# A nanobody against the strand and helix of a DUF2442 protein

A valine in a helix near the C terminus stands out at this site on the target, a DUF2442 domain-containing protein from Bacillota. The starting nanobody touches both its side chain and its backbone. All structures and binding effects here are predictions from evaluating computer-modelled interfaces, not measurements.

Target sequence: MGKITEVILGDDYLVTVRFDNNHSVTINMKKKLHTARFSELRDKQVFNAAKTDGKSVHWPGGISIAISEIMEIVIK

Starting nanobody: EVQLVESGGGLVQPGRSLTLSCAASGFTVEDAFVGWYRQAPGKQRELVAAIMEDIIMQADSVKGRFTISRDNAKNSIYLQMNSLRPEDTALYYCAAKFTGESDLYWGQGTQVTVSS

Structure prediction before any mutation:
């Protein structure tokens, strides 16, 4: 378990990632926009350019979030 | 001592709704992974939906129909189940996991039966 197969970008800075085990994780990025690391995501062109390498979600400018830590906590 | 107490299960017709509740004690739900698992007859227990911080995880089979939520003031989590189907029939468990621990803590389970 743990490979991202799809990234779905929603309204109000929601990011949904689907995994190869028929589960999905939705992250509300809105609170993170106040940090220096993620502040550029306020620009919807930047936010909507998200991509995945199977383990993380990446945005232009070197902005990324690692999903693997969440999966360790959620999955046995 | 961690306790998780589920309620709200029952017998309902397909297409109807139920809300499951889980009252937690011995920890703060805001600080943990908390969620709902289910086990249908003859199947393995599966994660239905979970919440931790700003993150929600859910089974694709319930996306759009089930919504997990957290009420930090009541130290509780909920599962709103809409558009119920016979295949949602299962024993539903509230569960919690803490950072740095390998084991899940489980409630007793509440039965949901969807039958016409």
């Amino acid at each position: 378990m743990g490979k991202i197969t799809e990234v779905i970008l929603g309204d109000d800075y929601l990011v949904t990632v689907r995994f190869d085990n028929n589960h999905s994780v939705t992250i509300n990025m809105k609170k993170k926009l106040h940090t220096a690391r993620f502040s550029e995501l306020r620009d919807k062109q930047v936010f909507n350019a998200a991509k995945t390498d199977g383990k993380s979600v990446h945005w232009p400018g070197g902005i990324s979030i690692a999903i693997s830590e969440i999966m360790e906590i959620v999955i046995k | 001592e961690v306790q998780l107490v589920e309620s709200g299960g029952g017998l309902v017709q397909p297409g109807r709704s139920l809300t499951l509740s889980c009252a937690a004690s011995g920890f703060t739900v805001e600080d943990a992974f908390v969620g709902w698992y289910r086990q249908a007859p003859g199947k393995q227990r599966e994660l239905v939906a979970a919440i931790m911080e700003d993150i929600i995880m859910q089974a694709d089979s319930v996306k759009g129909r089930f919504t997990i939520s957290r009420d930090n003031a009541k130290n509780s989590i909920y599962l709103q189940m809409n558009s119920l189907r016979p295949e949602d029939t299962a024993l539903y468990y509230c569960a919690a996991k803490f950072t740095g621990e390998s084991d899940l803590y489980w409630g007793q389970g509440t039965q949901v039966t969807v039958s016409s």

Numbering runs sequentially along each chain, without an antibody scheme. The binder's CDR2 region pairs backbone to backbone with the target strand from Asn22 to Asn28, while binder Phe33, Tyr37 and Met57 meet that valine, Val74. Each variant makes substitutions in the baseline, the best binder design so far.

## CDR3 and the strand-pairing segment

Binder Leu104 grazes target Lys76. Does changing leucine 104 to phenylalanine give the target a stronger partner? No, a roughly equivalent one is predicted, so the baseline stays. The ring finds no steady contact and seems to add nothing.

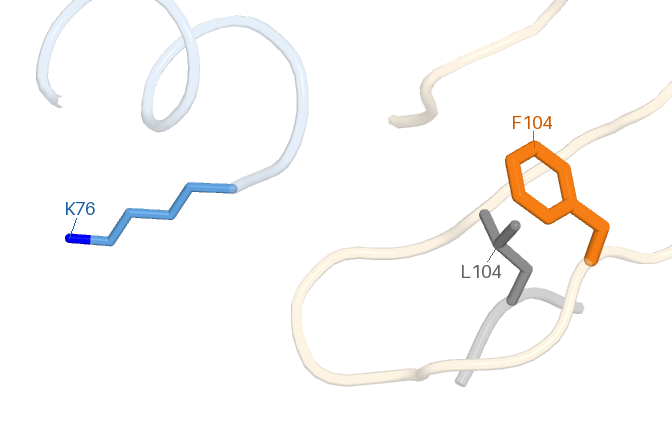
Leucine 104 to phenylalanine near target Lys76, with the old side chain gray, the new one orange and the target blue. Throughout, dashed lines are the polar contacts of just the one model drawn; a bond that most other predictions lack is treated as absent in the text.

Binder Ile55 rests against target Ile27 and Ile70. What is isoleucine 55 to arginine likely to do to binding? Likely diminish it greatly. No reliable pose emerges, probably because a long, charged side chain suits this hydrophobic spot poorly.

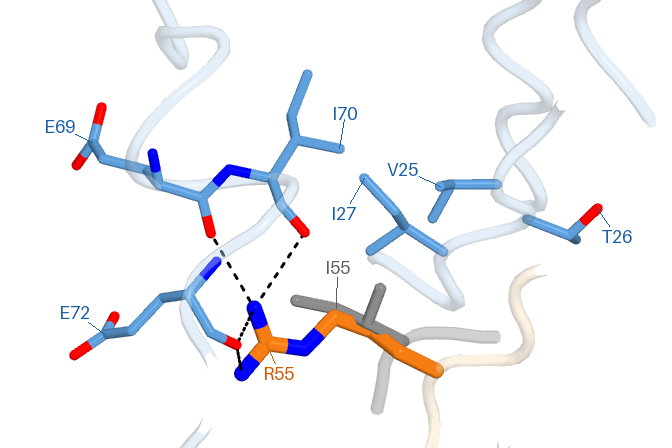
Isoleucine 55 to arginine, with target Ile27 and Ile70.

Is leucine 104 to aspartate, at the light contact with target Lys76, something I'd regret ordering? No, predicted binding improves, and this becomes the baseline. Asp104 has no steady partner, though binder Phe33 gains target Ile70. A negative charge near the lysine may help even without a salt bridge.

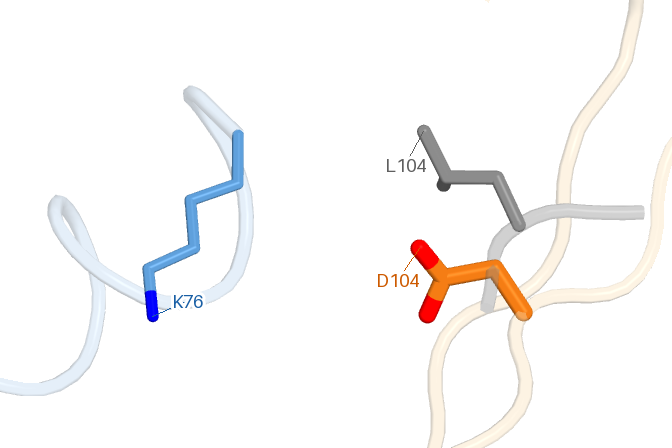
Leucine 104 to aspartate, with target Lys76.

Binder Ile55 now touches target Ile27, and binder Ala59 touches target His23. Is the binder worse after isoleucine 55 to leucine and alanine 59 to glycine? Yes, it is predicted to bind far worse, and its placement becomes uncertain. Altered branching or a more flexible backbone could disturb the strand pairing.

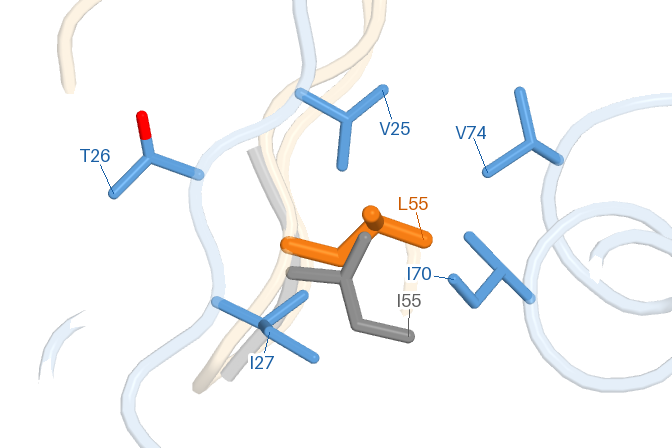
Isoleucine 55 to leucine, with target Ile27 and Ile70.

Binder Asp54 pairs with the backbone of target Asn28, while Ala59 lies against target His23. Would aspartate 54 to proline with alanine 59 to tyrosine give me a better binder? No, a far worse one is predicted, with no dependable pose. Proline lacks a backbone NH and tyrosine needs room, so either could be responsible.

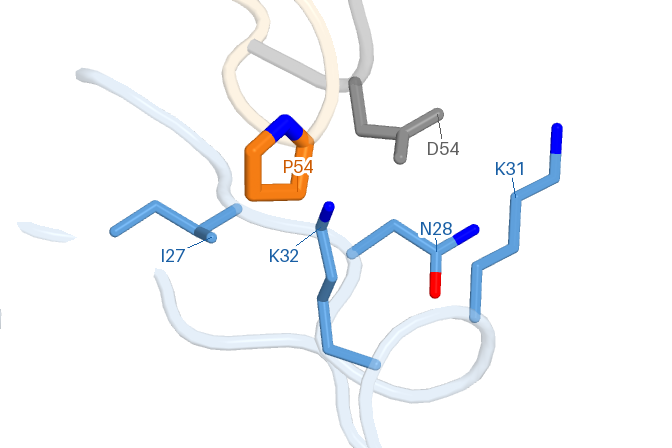
Aspartate 54 to proline, with target Asn28, Lys31 and Lys32.

Binder Ala50 just reaches target Val74. Is alanine 50 to lysine expected to enhance or reduce affinity? It is expected to reduce it sharply. The complex cannot be modelled with confidence, perhaps because lysine crowds the valine and buries a charge.

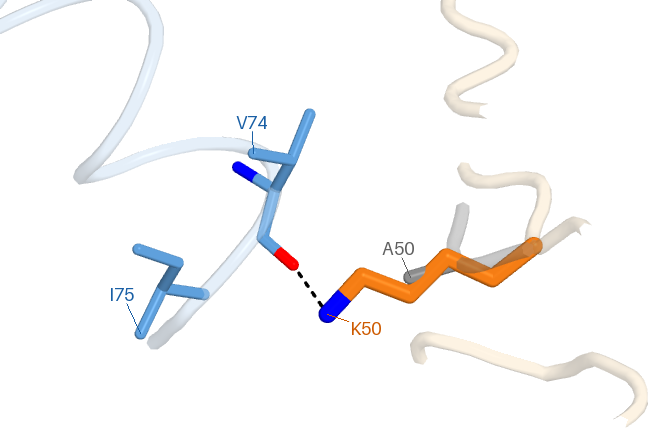
Alanine 50 to lysine, with target Val74 and Ile75.

Binder Ile56 shares a backbone hydrogen bond with target Thr26, and binder Thr99 brushes target Ile73. Could you check whether isoleucine 56 to leucine with threonine 99 to isoleucine makes a stronger partner? Yes, a stronger one is predicted, and both substitutions join the baseline. Contacts at both positions are unchanged, leaving the gain unexplained and neither substitution singled out.

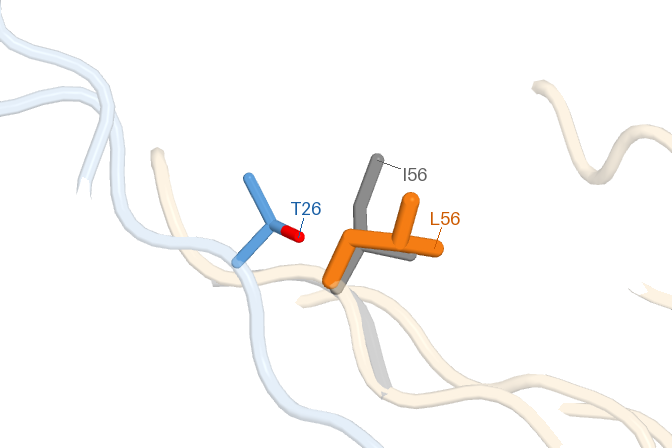
Isoleucine 56 to leucine, with target Thr26.

Binder Asp54 and Ala59 contact target Asn28 and His23, respectively. What are aspartate 54 to methionine and alanine 59 to asparagine likely to do to binding? Likely diminish it. Met54 keeps the backbone bond and meets target Ile27 and Lys32, but Asn59 only skims target Asn22 and His23. Binder Leu47 loses its hydrogen bond to that histidine, and binder Lys63 approaches the like-charged target Arg18, which may outweigh the new packing.

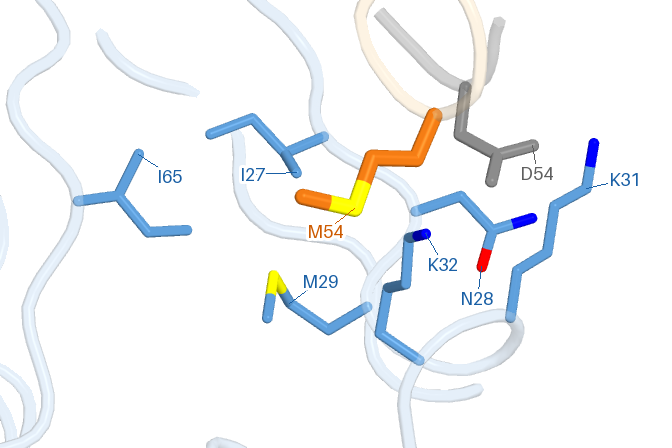
Aspartate 54 to methionine, with target Ile27, Asn28 and Lys32.

## Around the target's helix

Binder Asp104 has no steady target contact. Would I regret ordering aspartate 104 to phenylalanine? Probably, since predicted binding gets much worse. The ring grazes target Ile73 and Val74, while binder Phe33, Ile55 and Lys97 each lose some packing. Phenylalanine and leucine rank alike, so losing aspartate is plausibly the main cost.

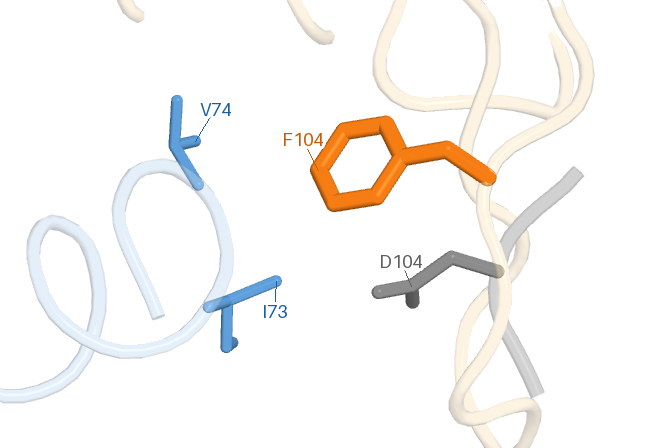
Aspartate 104 to phenylalanine, with target Ile73 and Val74.

Binder Lys97 hydrogen-bonds to the backbone of target Ile73 and Lys76 and leans on Ile73 and Val74. Is the binder worse after lysine 97 to arginine? Yes, it is predicted to bind far worse. Arg97 holds no steady contact, and binder Tyr37 loses its hydrogen bond to target Val74. The broader guanidinium group may fit the helix end poorly despite its matching charge.

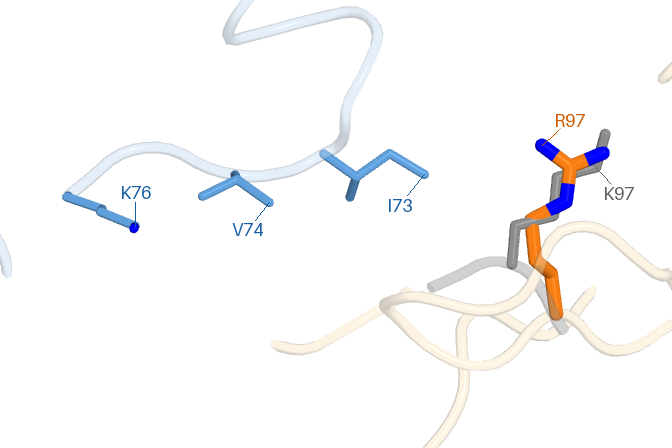
Lysine 97 to arginine, with target Ile73, Val74 and Lys76.

Binder Met57 sits among target Val25, Met71 and Val74. Would ordering methionine 57 to isoleucine give me a better binder? Yes, a better one is predicted, and it becomes the baseline. Ile57 keeps those contacts and adds target Ile70. Binder Phe33, Tyr37 and Ala50 gain packing against the helix, although binder Asp60 loses its salt bridge to target Arg18. The compact, branched side chain probably lets the surfaces settle closer.

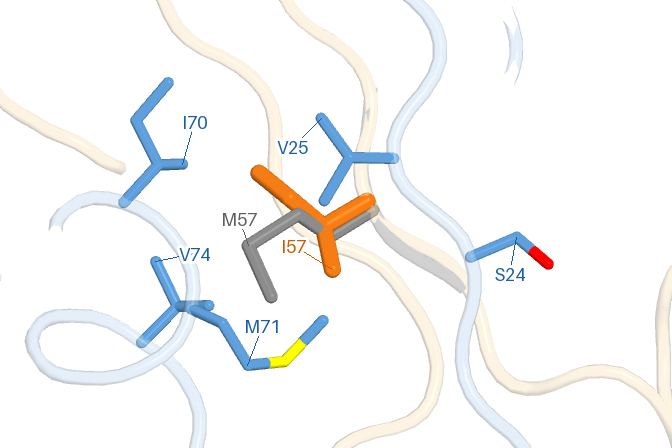
Methionine 57 to isoleucine, with target Val25, Ile70, Met71 and Val74.

Binder Asp54 pairs with target Asn28, and Asp104 now brushes target Lys76. Is aspartate 54 to histidine with aspartate 104 to tyrosine expected to enhance or reduce affinity? It is expected to reduce it greatly. His54 adds target Lys32 and Tyr104 rests on target Lys76, but binder Phe33 loses target Ile70 and Val74. Removing two negative charges near lysines may contribute, though the substitutions' shares are unknown.

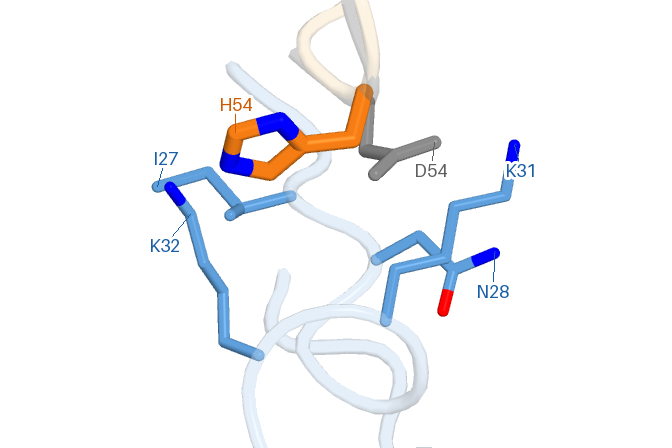
Aspartate 54 to histidine, with target Asn28 and Lys32.

Does aspartate 104 to tryptophan, at that glancing contact with target Lys76, give the target a stronger partner? No, a weaker one is predicted. Trp104 lies against target Val74, while binder Tyr37 and Ala50 lose their packing there. The large ring seems to gain its contact at their expense.

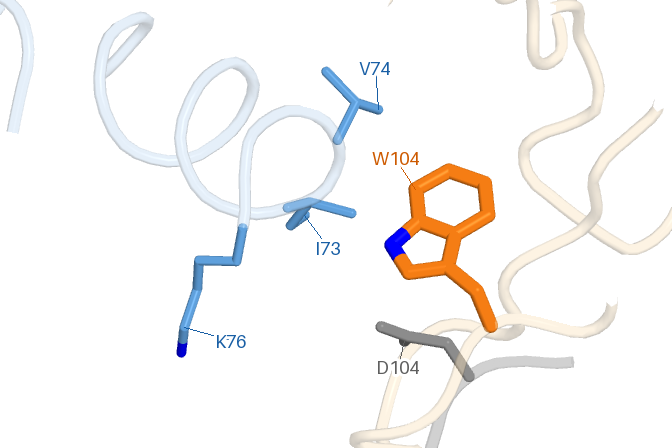
Aspartate 104 to tryptophan, with target Ile73, Val74 and Lys76.

Binder Leu56 pairs with target Thr26, and Lys97 now rests only on target Ile73. What are leucine 56 to threonine and lysine 97 to arginine likely to do to binding? Likely diminish it severely. The backbone bond survives, and Arg97 reaches target Lys76, bringing two positive charges together. Arginine is suspect given its result alone, but threonine may also contribute.

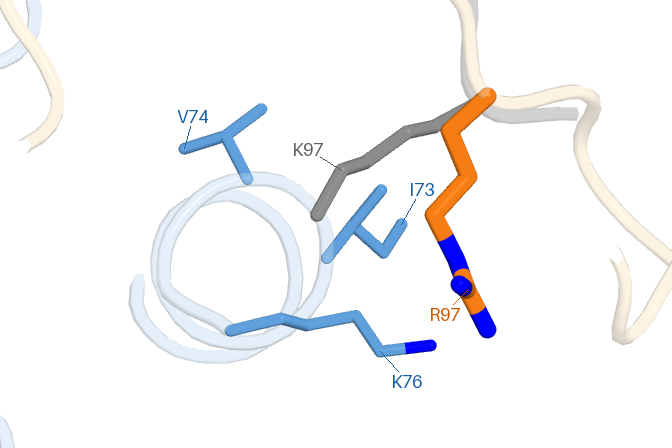
Lysine 97 to arginine, with target Ile73, Val74 and Lys76.

Starting from those same contacts with target Thr26 and Ile73, would I regret ordering leucine 56 to isoleucine with lysine 97 to arginine? Probably, as predicted binding gets worse. Ile56 keeps the pairing, and Arg97 hydrogen-bonds to the backbone of target Ile73 and Val74. However, it again sits near target Lys76, and binder Ala50 loses target Val74. The added bonds apparently do not compensate.

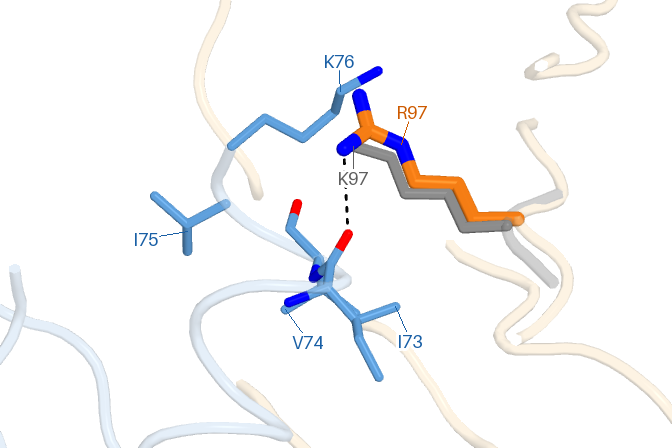
Lysine 97 to arginine, with target Ile73 through Lys76.

## The strand–helix groove and CDR1

Binder Ile55 touches target Ile27 and Ile70, while binder Ile57 touches target Val25, Ile70, Met71 and Val74. Is the binder worse after isoleucine 55 to proline and isoleucine 57 to methionine? Yes, it is predicted to bind far worse, and no trustworthy pose results. Methionine undoes an earlier gain, and proline may distort the pairing strand.

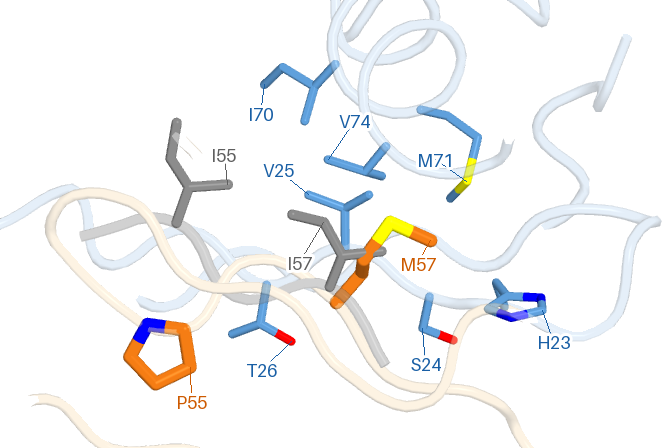
Isoleucine 57 to methionine and isoleucine 55 to proline, overlaid on the baseline's pose, with target Val25, Ile70, Met71 and Val74.

Binder Asp31 makes no lasting target contact. Would ordering aspartate 31 to glutamate give me a better binder? No, a roughly equivalent one is predicted, so Asp31 stays. Glutamate also finds no partner. Despite some shifts elsewhere, keeping the same charge away from the target seems to matter little.

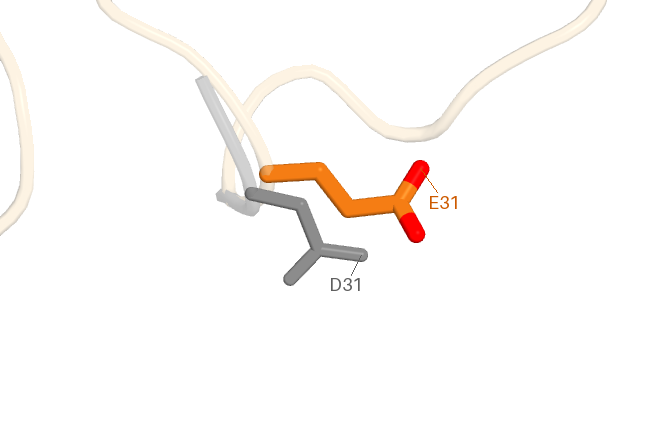
Aspartate 31 to glutamate, with no target residue close enough to draw.

Binder Leu56 pairs with target Thr26, and Ile57 fills the space between target Val25 and the helix. Is leucine 56 to tyrosine with isoleucine 57 to phenylalanine expected to enhance or reduce affinity? It is expected to reduce it greatly, and the binder's placement is unresolved. Phenylalanine may overfill the groove, though tyrosine's part cannot be separated.

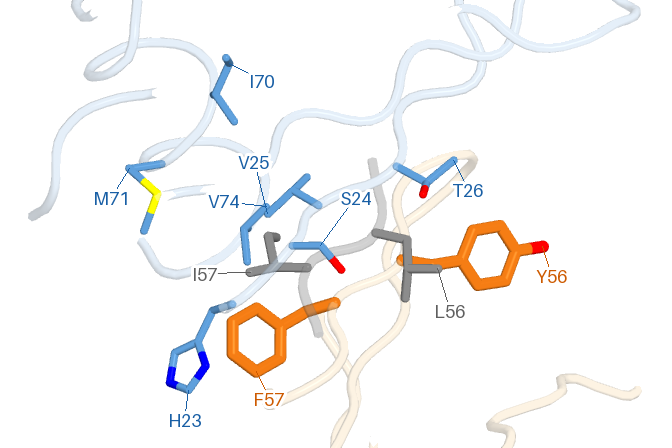
Isoleucine 57 to phenylalanine and leucine 56 to tyrosine, with target Val25, Thr26, Met71 and Val74.

Binder Ile55 still meets target Ile27 and Ile70. Could you check whether isoleucine 55 to leucine alone makes a stronger partner? No, a weaker one is predicted. Leucine keeps both contacts, but binder Phe33, Tyr37 and Ala50 each lose some packing against the helix. Moving the branch point may change how the neighbouring surface sits.

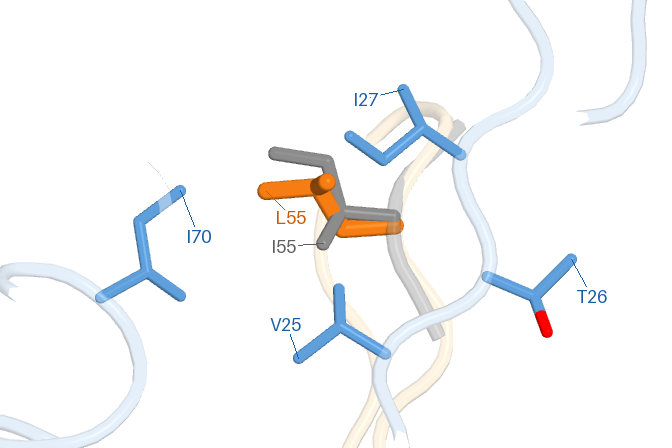
Isoleucine 55 to leucine, with target Ile27 and Ile70.

## The whole interface

The best design carries isoleucine 56 to leucine, methionine 57 to isoleucine, threonine 99 to isoleucine and leucine 104 to aspartate. It is predicted to bind far better than the start, with a confidently modelled interface.

Its sequence: EVQLVESGGGLVQPGRSLTLSCAASGFTVEDAFVGWYRQAPGKQRELVAAIMEDILIQADSVKGRFTISRDNAKNSIYLQMNSLRPEDTALYYCAAKFIGESDDYWGQGTQVTVSS

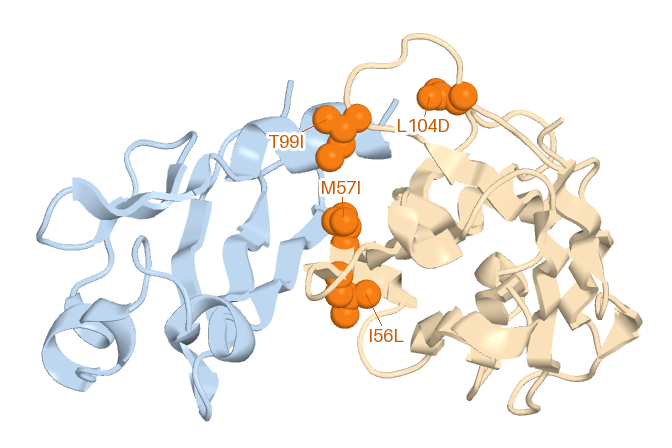
The final complex, with the target pale blue, the binder pale orange and side chains that differ from the start as orange spheres.

The predictions favor a binder whose backbone at 54, 56, 58 and 60 pairs with target Asn28, Thr26, Ser24 and Asn22, with isoleucines at 55 and 57 filling the hydrophobic groove. Binder Phe33, Tyr37, Leu47 and a small Ala50 surround target Val74, while binder Ala59 rests on target His23. Near the helix end, they favor lysine at 97 and aspartate at 104. Leu56 and Ile99 are supported only as a pair, and Asp54 is replaced only alongside other substitutions.

They argue against long, positive side chains at 50 or 55, arginine at 97 and large hydrophobic residues at 104. Proline, glycine and aromatic rings in the pairing strand also look risky, though that evidence comes from combined substitutions. In the groove, hydrophobicity alone appears insufficient, since even leucine at 55 lowers predicted binding.